The target was a DUF3168 domain-containing protein.

Target sequence: MNDAVKEYIRKVKRLIVEGLETNFPTLLLYEDEVPQEETTAYDNGAPYFLMVLKMGAINKQDDVKFLSQDFTIDFYCENRDDVDEIALDLISILKVIPSVTYSSSQKFRARHSDTNRFVDIVTLQFKRGMKLEC

Starting minibinder sequence: SNNYSPENQRVIAITRETAAEYGLEVVSIDIDDRTEMVTVRLAGGIEVEFPKEDVDGLHNLLDFVKRHMQ

Backbone model:
Amino acid sequence: MNDAVKEYIRKVKRLIVEGLETNFPTLLLYEDEVPQEETTAYDNGAPYFLMVLKMGAINKQDDVKFLSQDFTIDFYCENRDDVDEIALDLISILKVIPSVTYSSSQKFRARHSDTNRFVDIVTLQFKRGMKLEC
Amino acid sequence: SNNYSPENQRVIAITRETAAEYGLEVVSIDIDDRTEMVTVRLAGGIEVEFPKEDVDGLHNLLDFVKRHMQ
């Protein structure tokens, strides 16, 4: 059931992952969560420079045959001054994938007063479309 | 400067509620009306900054703070 759309879902996700890894080979990509190894490395002084892909909810569109799926890229960047340029590049790379649209972004910063470590966290929100088999 | 505005009161309430979800103690919340930036001082000497318009997306940042900066 739904074999064509399942294959399409897999294809679009593969295009997203390949686009990110090809264009940002030094920016580590994880799915769903930051692994414990990165948390431990950060606690031991390694800088944060990574992104997390999260596939989100499936929603209806105006046409009953069409669905959309939310997804996000959470981008973590420690002590850098080019965060906006990197975010723009991420948006540009993903927008060329058919049926992928950019929705919005949010930007946050945290720091500890005892150190000069600050981390910017940018959440990029996207949608992708799909057609349900009838 | 103006904590009385309905928008600023909403931002403060959401910030406190979100911090409570992660067990983070809020020391102060300051909103700069000129820049529209929010600065939150948390227990343990932690400072968080974000644009007022982005308050609804704090979960990822405060999860990071809870995991790494406690």

All structures and all effects of sequence changes described here were predicted by computer, not measured.

The first step was Glu49Ile, in the binder's third strand, where Glu49 made a backbone-to-backbone hydrogen bond with the target's Arg109. The change was predicted to be neutral, so the starting design remained the template, the best design so far and the basis for the next step. Isoleucine kept the bond, which needs no particular side chain.

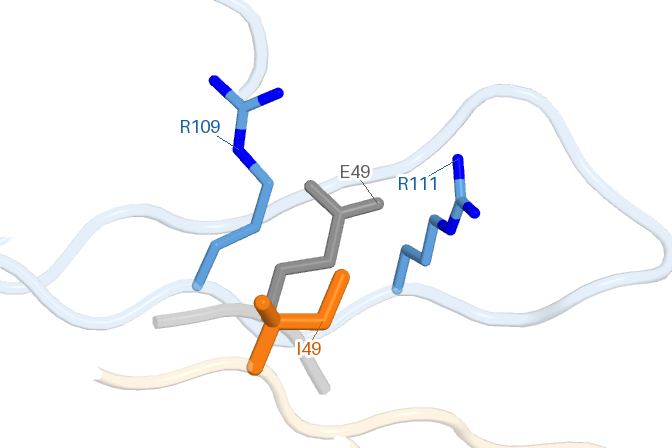
Glu49Ile beside the target's Arg109 and Arg111, with the old side chain in gray, the new one in orange and target residues in blue. In every panel, a dashed line is a polar contact in that particular model; some don't hold up in repeat predictions, and the text doesn't count them.

The next step combined Glu49Trp with Met69Ser, replacing a loop methionine that lay against the target's Ala110, Arg111 and His112. The pair was predicted to be deleterious and was dropped. The binder could not be placed reliably; the bulky tryptophan, the loss of methionine's nonpolar surface, or both may have been responsible.

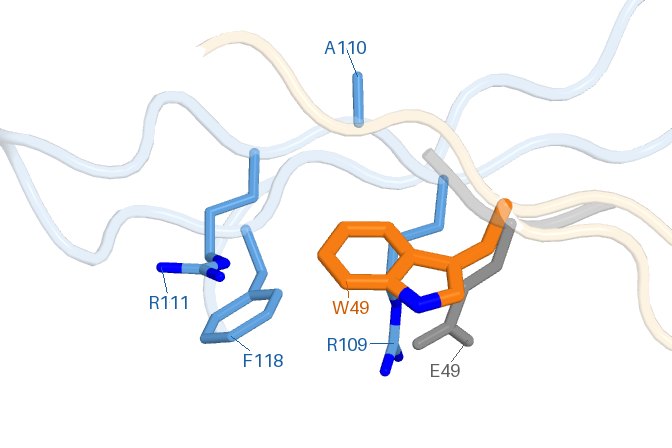
Glu49Trp with the target's Arg109, Ala110, Arg111 and Phe118.

Glu47Met altered another third-strand residue, whose backbone was hydrogen-bonded to that of the target's Arg111. Its predicted effect was neutral, and the template stood. Methionine preserved the bond and leaned against the arginine, apparently to little advantage.

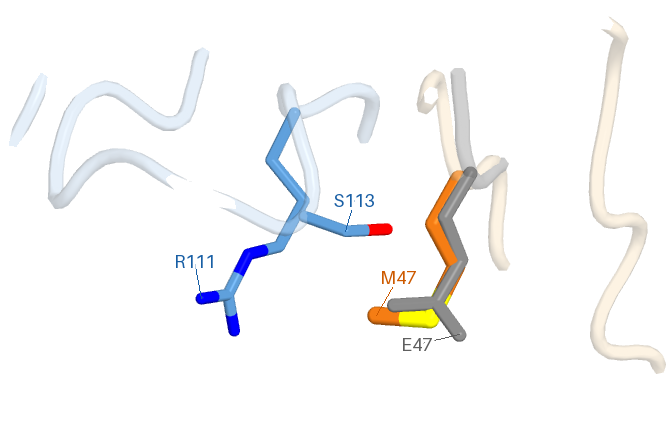
Glu47Met near the target's Arg111 and Ser113.

Asp56Tyr and His68Glu came together. The binder's Asp56 sat in a loop with no consistent target contact, while His68, in its second helix, touched the target's Thr39, Tyr42 and Tyr48 and hydrogen-bonded to Asp43 and Tyr48. The prediction was neutral, and neither change was kept. Tyr56 also stayed off the target. Glu68 retained the target's Thr39 and Tyr48 as partners but brought a like charge near Asp43, suggesting that the histidine's polar contacts mattered little.

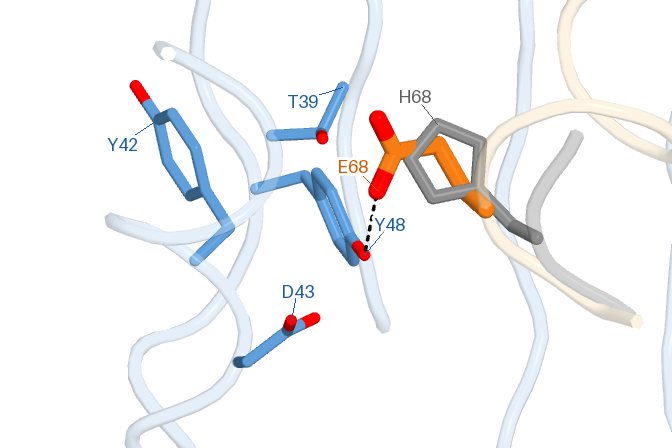
His68Glu among the target's Thr39, Tyr42, Asp43 and Tyr48.

Phe50Ile replaced a third-strand ring that rested on the target's Phe108. This was predicted to be deleterious, so Phe50 stayed. The modelled binding arrangement became uncertain, perhaps because a shorter, branched side chain could not reproduce the fit between two aromatic rings.

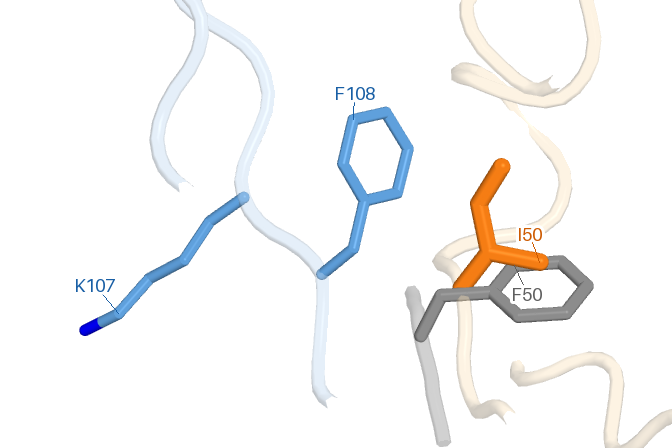
Phe50Ile next to the target's Lys107 and Phe108.

Leu61Phe enlarged a second-helix residue that touched the target's Phe108, Arg109, Ala110 and Ile121. It was predicted to be beneficial, and the variant became the template. Phenylalanine met the same residues, and the binder's Glu49 gained a salt bridge to the target's Arg111. The ring may have settled the helix slightly differently on this largely nonpolar patch, though the contacts did not establish why it helped.

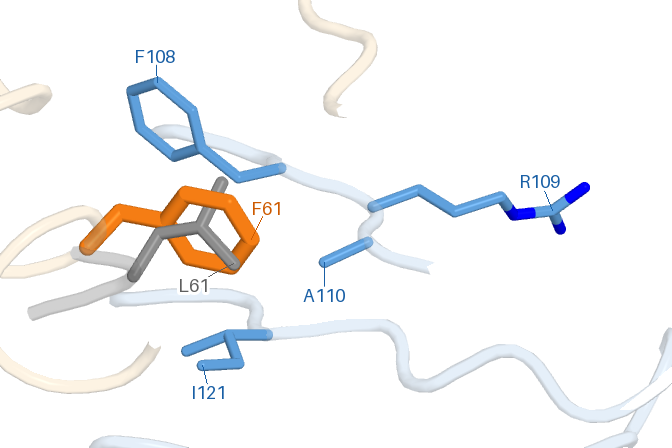
Leu61Phe against the target's Phe108, Arg109, Ala110 and Ile121.

In the same helix, Leu58Glu replaced another partner of the target's Phe108. The change was predicted to be strongly deleterious and was discarded. No dependable complex emerged, probably because a charged group is costly to bury against an aromatic ring.

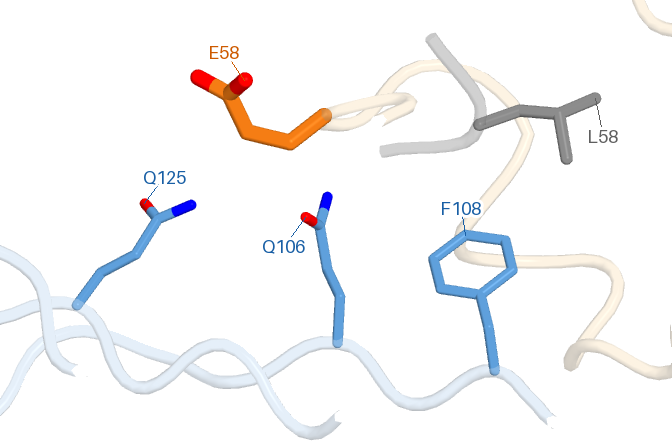
Leu58Glu, laid onto the template's pose, near the target's Gln106, Phe108 and Gln125.

Glu49Pro was then paired with Phe64Leu. The binder's Glu49 held its backbone bond and new salt bridge, while Phe64, in the second helix, nestled among the target's Tyr48, Tyr76, Val119 and Ile121. Predicted to be strongly deleterious, the pair was rejected. The binder's position was unresolved, and either change could explain that: proline lacks the amide hydrogen used in strand pairing, and leucine would fill less of the hydrophobic pocket.

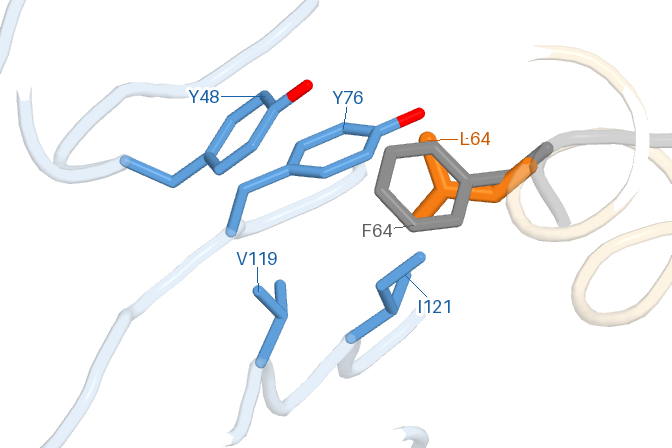
Phe64Leu, laid onto the template's pose, among the target's Tyr48, Tyr76, Val119 and Ile121.

Glu47Tyr and Glu49Trp replaced two strand glutamates that both formed salt bridges with the target's Arg111 in this template. The predicted result was deleterious, and the glutamates stayed. Both backbone bonds survived, Tyr47 lay against the target's Arg111, and Trp49 spread over Arg109, Ala110, Arg111 and Phe118. The added aromatic contact seemingly could not make up for removing both negative charges from an arginine-rich surface.

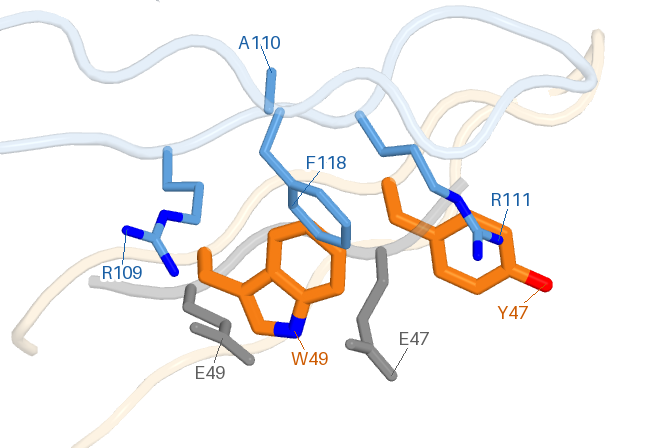
Glu47Tyr and Glu49Trp with the target's Arg109, Ala110, Arg111 and Phe118.

Glu47Trp was tried with Asp54Gln. Besides Glu47 and its links to the target's Arg111, this altered a loop aspartate that touched the target's Gln106 and Phe108 and hydrogen-bonded to the Lys107 backbone. Together they were predicted to be neutral, leaving the template unchanged. Trp47 kept the backbone bond and covered the target's Arg111 and Ser113, while Gln54 kept its neighbors but lost the hydrogen bond. Both salt bridges to Arg111 disappeared, so these were evidently not essential, or the new contacts compensated.

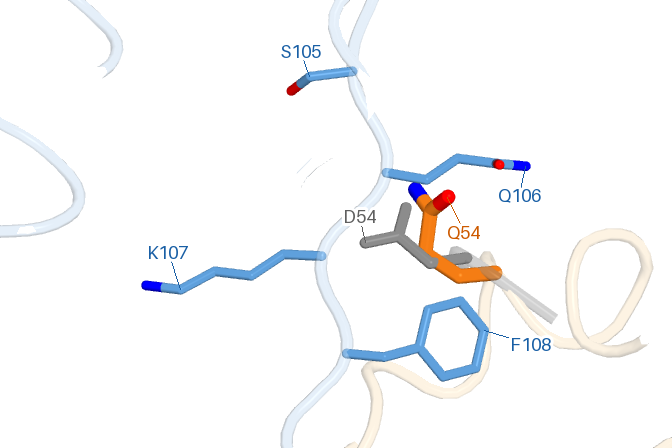
Asp54Gln beside the target's Ser105, Gln106, Lys107 and Phe108.

The next step joined Val48Pro, at a third-strand residue that only grazed the target's Arg109 and Ala110, with Phe61Leu, which restored the original residue over the target's Phe108 and Ile121. The combination was predicted to be strongly deleterious and was abandoned. No reliable placement was found. Since the starting design had docked with Leu61, the proline was the likely cause, presumably by distorting the pairing strand.

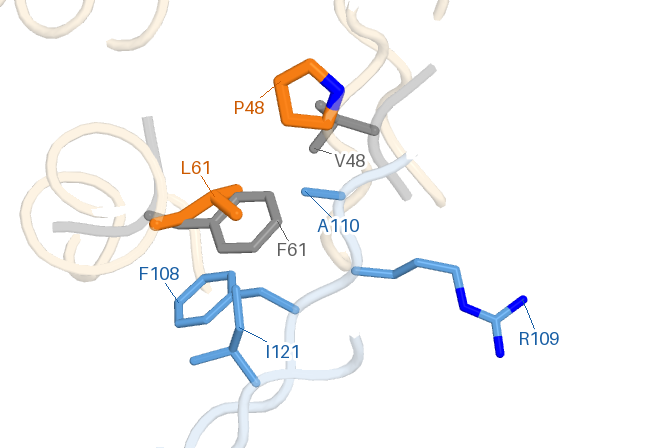
Val48Pro and Phe61Leu near the target's Phe108, Arg109, Ala110 and Ile121.

Ile46Glu and Glu49Tyr changed the same strand, where Ile46 lay against the target's His112 and Glu49 bonded to Arg109 and Arg111. A deleterious effect was predicted, and the template was retained. Tyr49 kept the backbone bond and touched the target's Arg109, Arg111 and Phe118, but Glu46 no longer met His112, and the binder's Gly45 lost its backbone pairing with the target's Ser113. This end of the strand may have loosened, despite new contacts elsewhere, including a salt bridge from the binder's Arg67 to the target's Glu33.

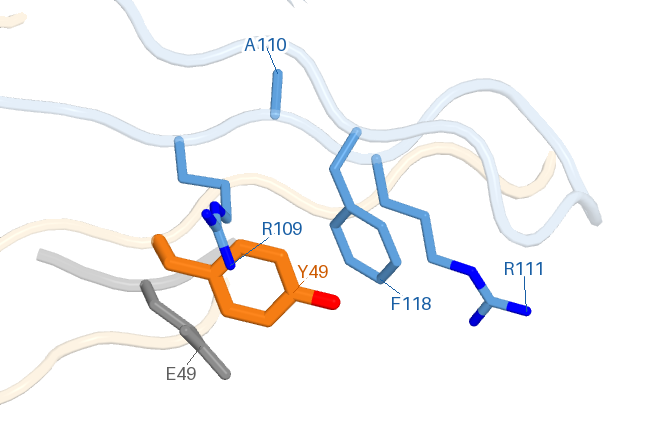
Glu49Tyr with the target's Arg109, Ala110, Arg111 and Phe118.

Asp54Arg reversed the charge beside the target's Gln106, Lys107 and Phe108, and the accompanying His68Gly removed a side chain that by now touched only the target's Thr39. These changes were predicted to be deleterious and were not kept. Arg54 retained only the target's Gln106, while Gly68 made a backbone hydrogen bond to Arg117. New bonds formed elsewhere too, but the lost loop contacts or glycine's tendency to weaken helices may have outweighed them.

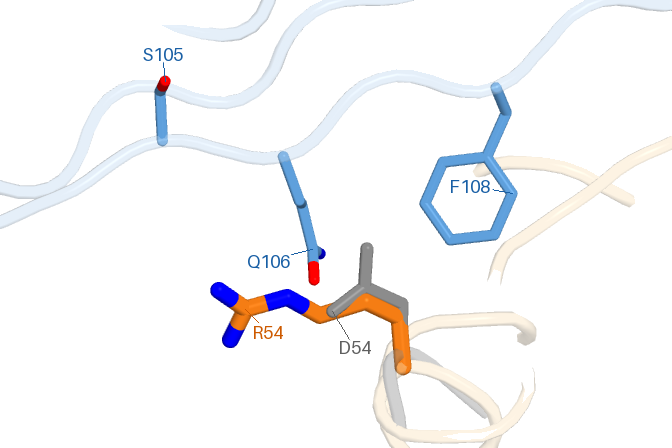
Asp54Arg, with the old binder laid onto the new pose, near the target's Ser105, Gln106 and Phe108.

Asp54Phe changed that loop position again, this time with Met69Arg, at a residue touching the target's Ala110 and Arg111. The prediction was again deleterious, and the template stood. The docking was too uncertain to read contacts from. An arginine facing the target's Arg111 could have been repelled, although the bulky Phe54 might equally have been at fault.

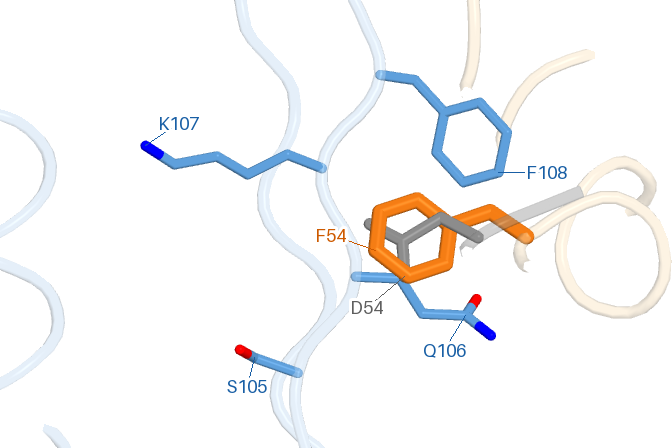
Asp54Phe beside the target's Ser105, Gln106, Lys107 and Phe108.

Glu47Leu and Val48Arg altered neighboring strand residues, the first bonded to the target's Arg111 and the second just brushing Arg109 and Ala110. This step was predicted to be strongly deleterious and was discarded. It gave no trustworthy complex. Position 47 had tolerated methionine, so suspicion fell mainly on Arg48, which put a long, positive side chain near the target's arginines.

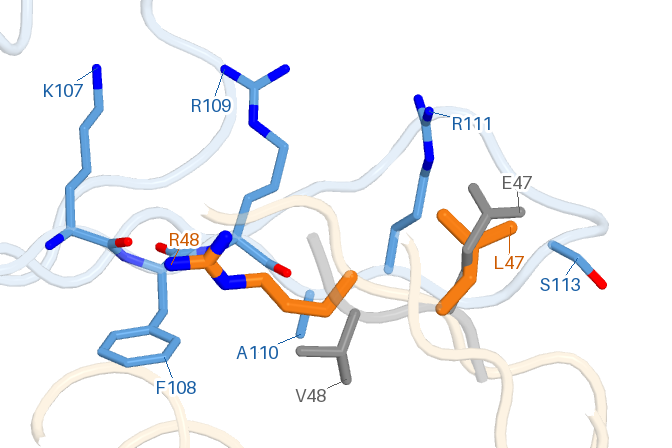
Glu47Leu and Val48Arg, laid onto the template's pose, along the target's Lys107 to Arg111 and Ser113.

Gly57Tyr added a side chain to a loop position that scarcely reached the target's Gln106 and Phe108, while His68Phe replaced the histidine touching Thr39. The pair was predicted to be beneficial and formed the new template. Tyr57 lay against the target's Gln106 and Phe108. Phe68 contacted the target's Ala110, Arg111, His112, Arg117 and Val119, with a backbone hydrogen bond to His112. The extra buried surface probably outweighed the loss of the binder's Glu49 salt bridge and Asp54 hydrogen bond, though neither ring was tested alone.

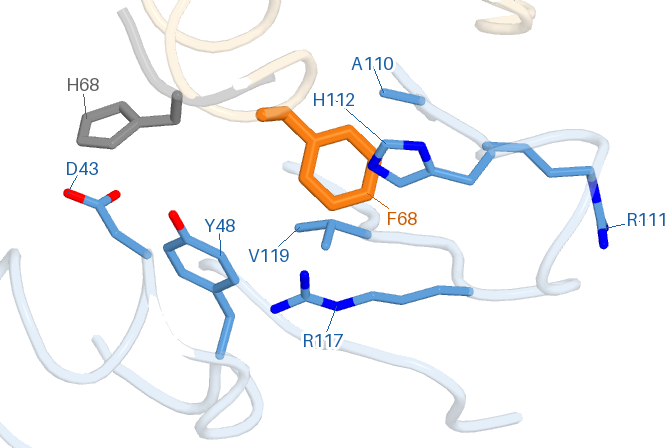
His68Phe among the target's Asp43, Tyr48, Ala110, Arg111, His112, Arg117 and Val119.

Asn60Val and Phe61Ala followed in the second helix. Asn60 had originally hydrogen-bonded to the target's Asp74 but no longer had a consistent partner, and Phe61 touched the target's Phe108 and Ile121. The changes were predicted to be strongly beneficial, and both entered the template. Val60 met the target's Asp74 and Thr123, Ala61 kept only Phe108, and the binder's Tyr57 now reached the target's Gln125. With the new rings in place, a smaller residue at 61 may have let the helix sit closer while valine added nonpolar contact, but their contributions could not be separated.

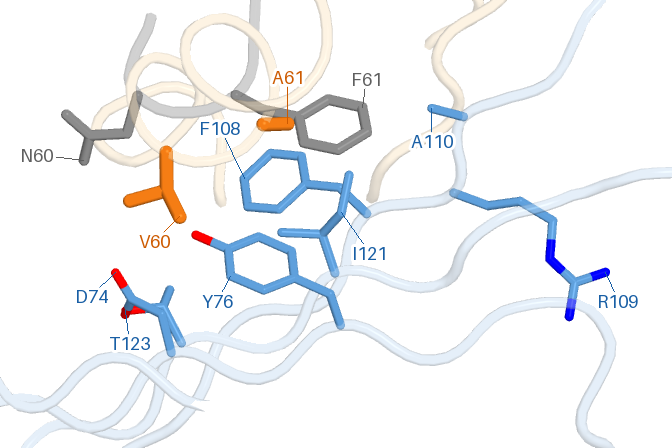
Asn60Val and Phe61Ala with the target's Asp74, Tyr76, Phe108, Arg109, Ala110, Ile121 and Thr123.

Glu47Tyr and Phe50Ile were then revisited together. Glu47 was bonded to the target's Arg111 and touched Ser113, and Phe50 still rested on Phe108. Their predicted effect was strongly deleterious, so neither was kept. Tyr47 held the backbone bond but gave up the salt bridge, which Glu49 took over. Ile50 still touched the target's Phe108, but the binder's Leu58 no longer did. As Phe50Ile had been unfavorable alone, a disturbed cluster around Phe108 was the likelier explanation.

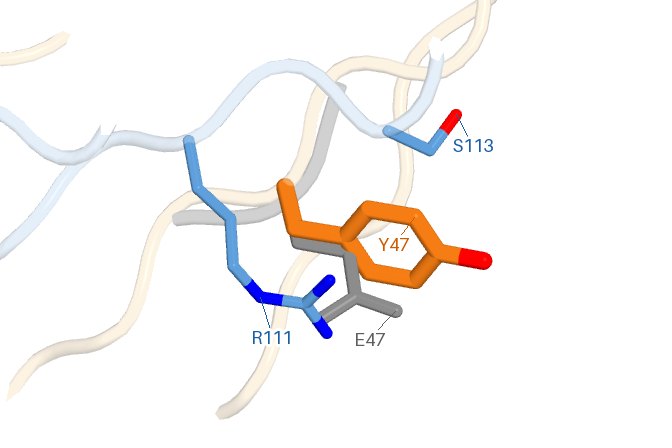
Glu47Tyr beside the target's Arg111 and Ser113.

Arg67Lys changed a second-helix residue that hydrogen-bonded to the backbone of the target's Val34. It was predicted to be neutral, and Arg67 stayed. Lysine lost that bond and only skimmed the target's Glu33, suggesting that this peripheral contact contributed little.

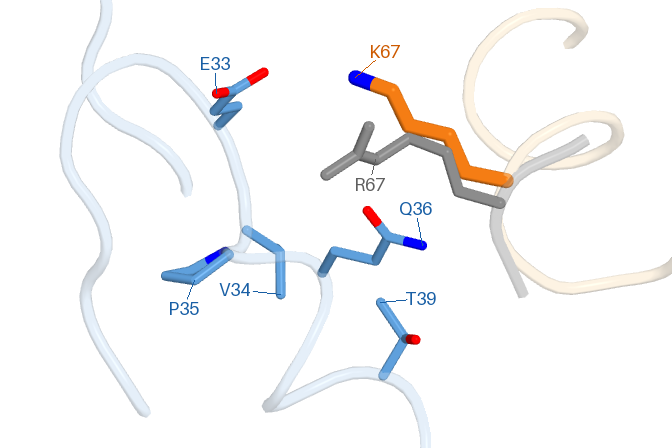
Arg67Lys near the target's Glu33, Val34, Pro35, Gln36 and Thr39.

The best design overall was therefore the template carrying Gly57Tyr, Asn60Val, Leu61Ala (by way of phenylalanine) and His68Phe. It was predicted to be far better than the starting design, with a confidently modelled interface.

Final sequence: SNNYSPENQRVIAITRETAAEYGLEVVSIDIDDRTEMVTVRLAGGIEVEFPKEDVDYLHVALDFVKRFMQ

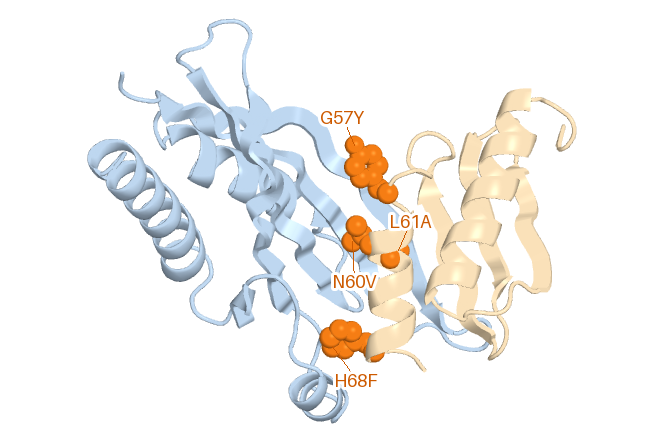
The final complex, with the target in pale blue, the binder in pale orange and side chains that differ from the start as orange spheres.

Overall, the predictions favored a binder strand that paired through Gly45, Glu47 and Glu49 with the backbone of the target's Ser113, Arg111 and Arg109. The glutamates were individually replaceable, but no replacement brought a gain. Nonpolar Ile46 and Met69 flanked the target's stretch from Ala110 to His112.

They also favored a hydrophobic cluster around the target's Phe108, with an aromatic ring at binder position 50, leucine at 58 and tyrosine at 57. Alongside these, valine at 60 and alanine at 61 did best, although the preferred size at 61 appeared to depend on its neighbors. Phe64 filled the pocket formed by the target's Tyr48, Tyr76, Val119 and Ile121, and Phe68 finally rested against the target's Val34, Thr39, Tyr42 and Tyr48.

The clearest things to avoid were a negative charge at binder position 58, isoleucine at 50 and proline in the pairing strand. On weaker evidence from paired changes, the predictions also disfavored arginine at 48, 54 or 69, glutamate at 46, large aromatics at 49, and smaller side chains at 64, 68 or 69.